A phenylalanine, flanked on its strand by a glutamate and a histidine, marks this site on bile acid 7-alpha dehydratase from Pseudomonadota, the target of a 94-residue minibinder. Nothing here is measured in a laboratory: every structure and binding effect is a computed prediction.

Target sequence: MLDLEAIELIKQLKARYFRAIDTCNIEMLQGMLTEDVALSFKSPAYEFHVNGLGDALDFYRTSFTKTRLATHNGHTPEIEVDGNQATALWYLSYVFINLEDNTHMHGSAIYQDRYIKRGERWMIAETGYETLLETIQPLSEQLQITSRPIN

Starting binder: RFRFRFRVRFRLRLLLLLLRRLFRRLRRSKDEYDLREAARAFKKALRALRRSNPPPDDDDEWQVDIELDDEEGRIRFRLYNDNATITFNRRFRR

Backbone model:
């Protein structure tokens, strides 16, 4: 039988995850990740694997700042729930503007996540993606950023 | 082809900041000479930072492997310990 309540709660958890990283809210992120969380991010150019909450938070803290602007939109999940555990695939569309080196990046990726239920709360035990299509271009001098996630 | 292998102690946060500088330089590099200079500059920066700011004894120790294969037009940086692995790969044309 499909566990629709767990699926809905996991969808809301992942939505909060994206909002937390896009607004640079490390405290919010800390509440969603297990102490032994594992991160895995891959593209043809890089591969990044980290275990442990402290190092995971350091990754997010340094990746999304006042000068490293991102939006993450996850959609069309495929969620499998088995008791207190779940896995999911998420299609991701993202934009990343790096004001430090004036680049504008667009891309898509597939997240592969694992969740665990502790008490009444679902938490992220594993999360990461592999890129599908990613493009980088110079940030146009004529482009105006009229709104930012922070500041 | 050349290869550097060495160990350093850094917090992940500081290492990530250094890698951002390296990634920028690699993106600007067009040929084997530029990539060799980027690798040497990165190694020099790590050694200089360690001498000027010796880490606390409890900082993580990282194994650093840097390999440039000019015939394949490829450079790889691999930094790893028991808890983390960071790999950068860049292909270029000769």
């Amino acid at each position: 039988m499909l566990d629709l309540e767990a699926i809905e709660l996991i969808k809301q958890l992942k939505a909060r995850y994206f909002r937390a990283i896009d607004t640079c809210n490390i405290e919010m992120l800390q509440g969603m990740l297990t102490e032994d969380v594992a991160l895995s991010f891959k593209s043809p150019a890089y591969e990044f694997h980290v275990n442990g909450l402290g190092d995971a938070l350091d990754f997010y803290r340094t990746s999304f700042t006042k000068t490293r602007l991102a939006t993450h939109n996850g959609h069309t999940p495929e969620i499998e729930v088995d008791g207190n555990q779940a896995t999911a695939l998420w299609y991701l569309s993202y934009v990343f503007i790096n004001l430090e080196d004036n680049t504008h990046m667009h891309g898509s990726a597939i997240y592969q996540d694992r969740y665990i239920k502790r008490g009444e709360r679902w938490m992220i035990a594993e999360t990461g993606y592999e890129t599908l299509l990613e493009t980088i271009q110079p940030l146009s001098e004529q482009l105006q950023i009229t709104s930012r996630p922070i500041n | 082809r050349f290869r550097f292998r060495f160990r350093v102690r850094f917090r992940l946060r500081l290492l990530l900041l250094l890698l951002r500088r390296l990634f920028r330089r690699l993106r600007r590099s067009k040929d084997e000479y530029d990539l060799r200079e980027a690798a040497r500059a990165f190694k020099k920066a790590l050694r200089a930072l360690r001498r000027s700011n010796p880490p606390p004894d409890d900082d993580d120790e990282w194994q650093v492997d840097i390999e440039l294969d000019d015939e394949e037009g490829r450079i790889r940086f691999r930094l790893y310990n028991d808890n983390a692995t960071i790999t950068f790969n860049r292909r270029f044309r000769r």

The binder's fourth strand pairs with the target through backbone hydrogen bonds, from binder N83, T85, T87 and N89 to target N51, H49, E47 and A45. Between these, binder A84, I86 and F88 rest on target V50, F48 and Y46. The binder's first helix reaches from target D55 to D101.

All swaps are in the binder. Each mutant is built on and compared with the working design, the best so far.

## Mutant 1

Q: What do R20→K and I86→Q do?

A: They are predicted to destabilize the complex greatly, and are dropped. Helix residue R20 hydrogen-bonds to the backbone of target T62, lies against R68 and forms a salt bridge with E100, while I86 covers target F48. The mutant has no reliable pose. Lysine keeps the charge but loses arginine's flat tip, and glutamine is a polar partner for an aromatic ring; either could matter.

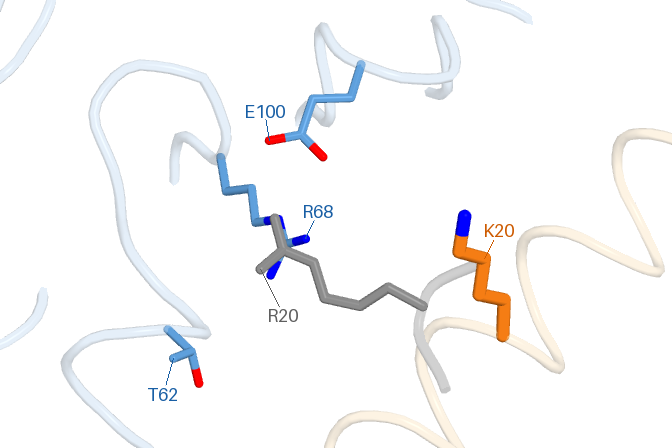
R20→K near target T62, R68 and E100, with the old side chain gray, the new one orange and target residues blue. Only one of the repeated predictions is pictured each time, with dashes for its possible hydrogen bonds; a bond that most other predictions lack is treated as absent in the text.

## Mutant 2

Q: How do L16→Y, R24→S and A84→R fare?

A: Computed binding falls sharply, and the mutant is discarded. On the helix, L16 grazes target F48, D58, F59 and T62, and R24 leans on target D101. No dependable pose emerges. Serine may be too short for that acid, or the larger residues may crowd the interface, including A84's spot against target V50.

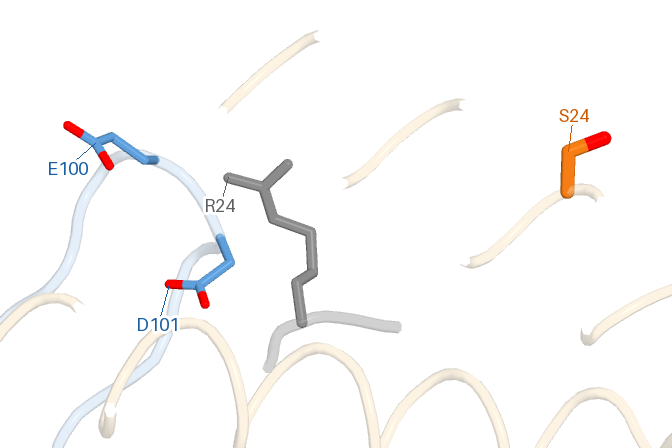
R24→S near target E100 and D101, laid onto the earlier pose.

## Mutant 3

Q: What about L12→I, D60→E and T87→M?

A: These are expected to hurt badly and are not kept. Helix residue L12 rests on target D55, T87 pairs with target E47, and D60, on the second strand, has no lasting target contact. The swaps look mild, and with the pose uncertain, contacts cannot explain the loss.

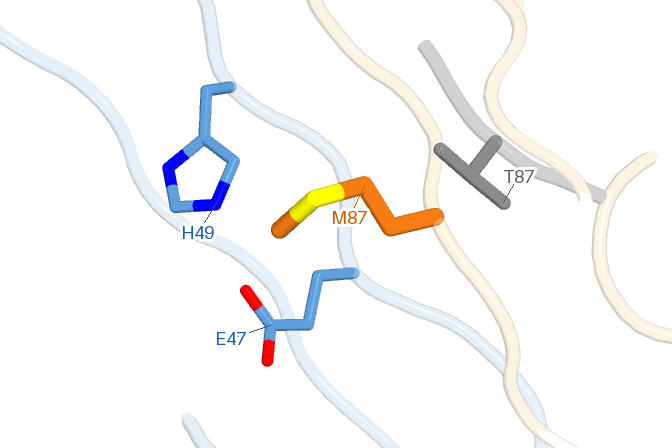
T87→M beside target E47 and H49.

## Mutant 4

Q: What follows from T87→K with F88→L?

A: The pair is predicted to stabilize the complex, and this becomes the working design. K87 keeps the backbone bond to target E47 and now also packs against it, while L88 takes over the contact with target Y46. A long, positive side chain plausibly suits the glutamate, though neither swap is tested alone.

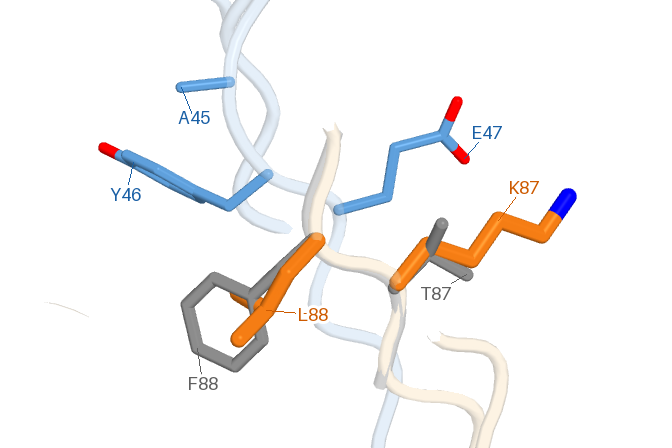
T87→K and F88→L along target A45, Y46 and E47.

## Mutant 5

Q: What happens with R13→F, R20→V and R24→H?

A: Computed binding drops steeply, so the working design stands. Helix residue R13 lies against target D58, near the like charge of target R61. The mutant cannot be placed with confidence. Removing three arginines that face target D58, E100 and D101 may sacrifice too much charge attraction at once.

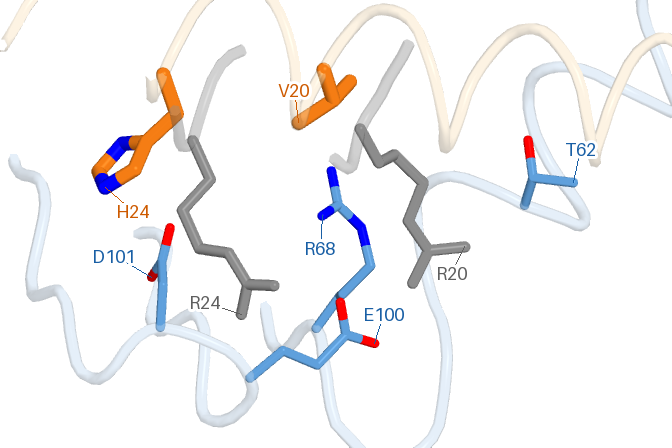
R20→V and R24→H near target T62, R68, E100 and D101, laid onto the earlier pose.

## Mutant 6

Q: How does the complex respond to R20→H, I86→A and L88→K?

A: A large destabilization is predicted, and the swaps are dropped. H20 hydrogen-bonds to target R68 but gives up T62 and E100. A86 and K88 lose hold of target F48 and Y46. The binder shifts, adding helix contacts with target F59 and T62 but breaking backbone bonds to H49 and N51. This suggests that hydrophobic side chains help keep the strands paired.

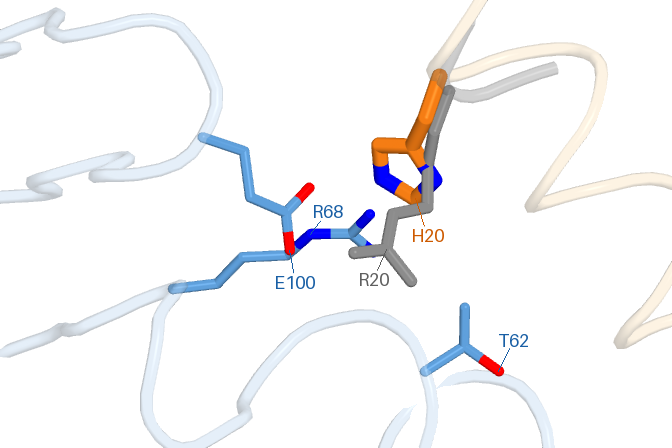
R20→H near target T62, R68 and E100.

## Mutant 7

Q: What comes of R24→K and K87→R?

A: Both keep their charge, yet they are expected to hurt considerably and are set aside. R87 gains a salt bridge with target E47, but K24 lets go of target D101, and binder D60 nears the like-charged target D55. Those changes may outweigh the bridge, although the contacts hardly explain so large a loss.

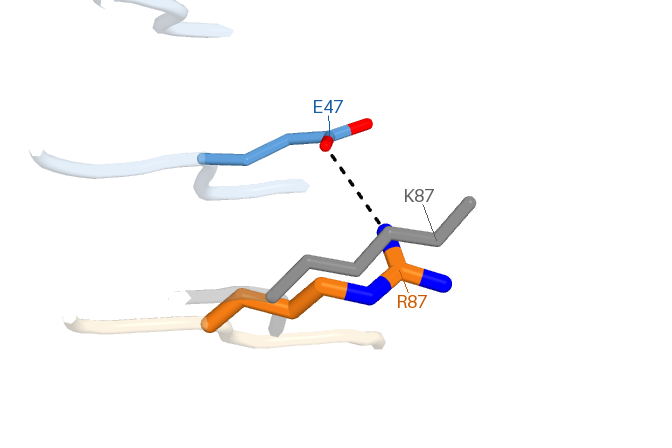
K87→R beside target E47.

## Mutant 8

Q: And R24→N with R28→Q?

A: Computed binding goes far down, leaving the working design unchanged. R24 packs against target D101 and its helix neighbor R28 brushes it. With both neutralized, no trustworthy pose is found, consistent with this acidic loop favoring long, positive partners.

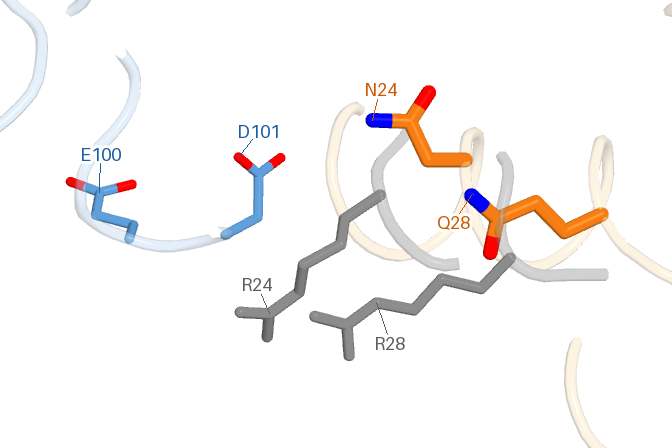
R24→N and R28→Q near target E100 and D101, laid onto the earlier pose.

## Mutant 9

Q: What is the effect of L16→V, I86→M and L88→F?

A: The set is predicted to destabilize the complex strongly and is rejected. L16 packs on target F48 and F59 in the working design; the shorter valine holds neither. M86 still meets target F48, and F88 moves there from Y46. Binder F23, R27 and R90 gain contacts with target D101, while L12, R24 and T85 lose packing. Fit apparently matters as well as hydrophobicity.

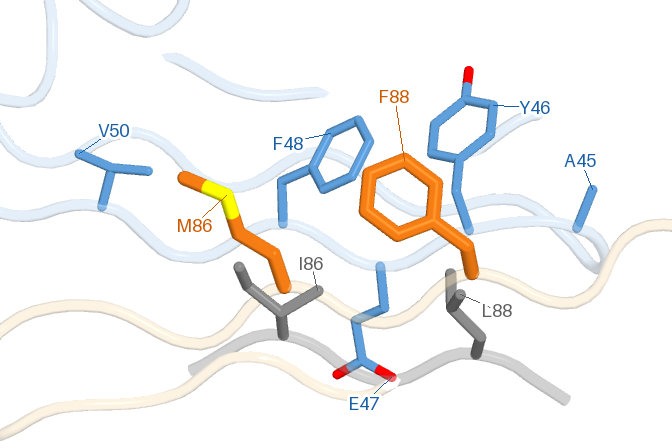
I86→M and L88→F along target A45, Y46, E47, F48 and V50.

## Mutant 10

Q: Where do R13→N, L16→H and R27→W lead?

A: To much lower computed binding, so none is kept. R13 contacts target D58, L16 sits against target F48 and F59, and R27, farther along the helix, skims target D101 and I136. The new pose is unreliable. A polar histidine between two phenylalanines and two lost positive charges are possible causes.

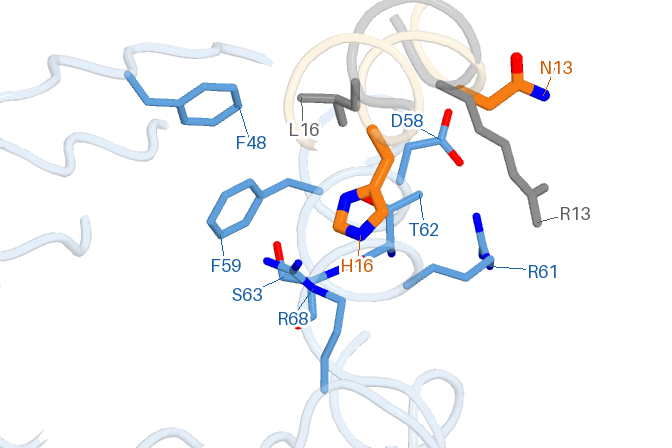
L16→H and R13→N near target F48, D58, F59 and R61, laid onto the earlier pose.

## Mutant 11

Q: What do L17→R and R20→F bring?

A: They are expected to help, and both join the working design. F20 trades arginine's hydrogen bond and salt bridge for packing on target T62, S63 and R68. R17, where leucine had no steady contact, just grazes target T62, and L16 now packs there too. The ring may offer a broad face without repelling target R68, though R17 could share the credit.

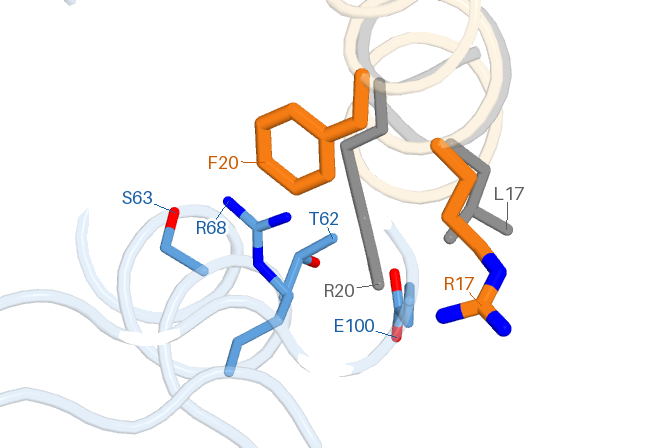
R20→F and L17→R near target T62, S63, R68 and E100.

## Mutant 12

Q: How do L12→S and I86→D turn out?

A: Predicted stability falls a long way, and both are discarded. S12 loses target D55, D86 loses target F48, and the binder adopts a different pose. Serine offers little packing surface, and burying aspartate against a phenylalanine is probably costly.

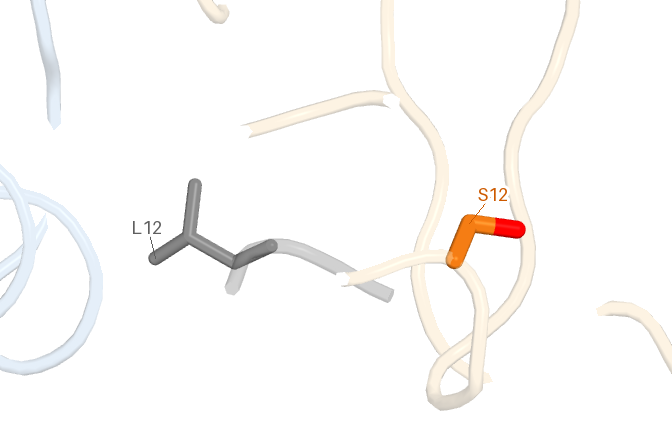
L12→S, with the old binder laid onto the new pose and no target residue close enough to draw.

## Mutant 13

Q: What results from F20→L with L88→N?

A: The pair is expected to hurt severely and goes no further. F20 spans target T62, S63 and R68, whereas L88 only lightly touches target A45 and Y46 at this stage. No pose is convincing. Leucine may not replace the flat ring, or asparagine may be too polar beside the tyrosine.

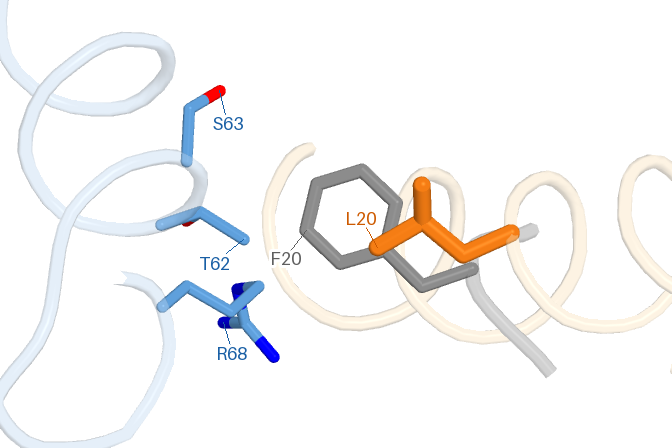
F20→L near target T62, S63 and R68.

## Mutant 14

Q: What about Y80→E and N89→H?

A: Computed binding is far lower, and the working design stays. Y80, on the third strand, has no stable target contact, and N89 binds target A45 through backbone atoms that histidine also has. The mutant's placement is uncertain, and contacts leave the result unexplained.

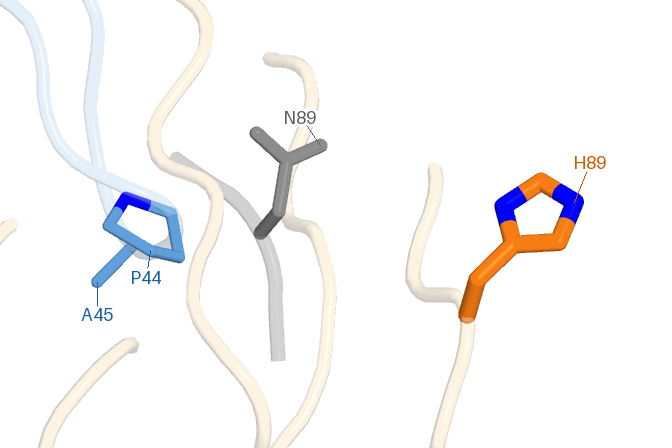
N89→H near target P44 and A45, laid onto the earlier pose.

## Mutant 15

Q: What do P56→S, T85→R and I86→F do?

A: They are predicted to stabilize the complex and are carried forward. R85 retains the backbone bond and packing with target H49 and adds another hydrogen bond. F86 covers target V50 as well as F48, perhaps filling that hydrophobic surface better. Loop position 56 has no steady target contact before or after. Binder L12 and R13 also gain contacts with target D58, R61 and T62. No single swap can be credited.

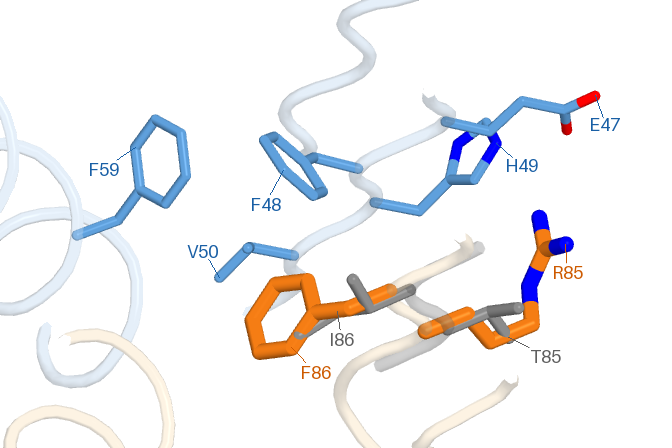
T85→R and I86→F near target E47, F48, H49, V50 and F59.

## What the target favors

Mutant 15 is the best design overall, with a confidently modelled interface and far better computed binding than the start. It carries L17→R, R20→F, P56→S, T85→R, I86→F, T87→K and F88→L.

Final binder: RFRFRFRVRFRLRLLLRLLFRLFRRLRRSKDEYDLREAARAFKKALRALRRSNPPSDDDDEWQVDIELDDEEGRIRFRLYNDNARFKLNRRFRR

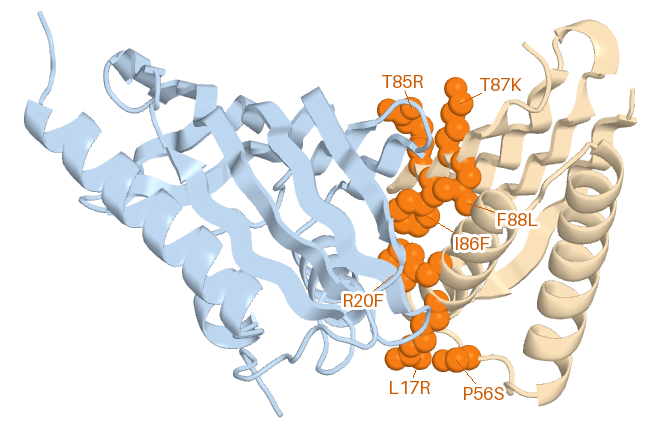
The final complex, target pale blue and binder pale orange, with side chains that differ from the start as orange spheres.

The predictions favor a binder strand paired with target A45 through N51. It presents hydrophobic F86 and L88 to target Y46, F48 and V50, alternating with long, positive R85 and K87 toward target H49 and E47.

On the binder helix, they favor L12 by target D55 and D58, L16 against target F59 and T62, and aromatic F20 across target T62, S63 and R68. Arginine is preferred at 13, by target D58, and at 24 and 27, by target D101.

Since the swaps come in groups, the warnings are inferences: avoid small or polar residues at binder 86, polar ones at 88, and replacements for L12, L16 or R24, even those that look conservative.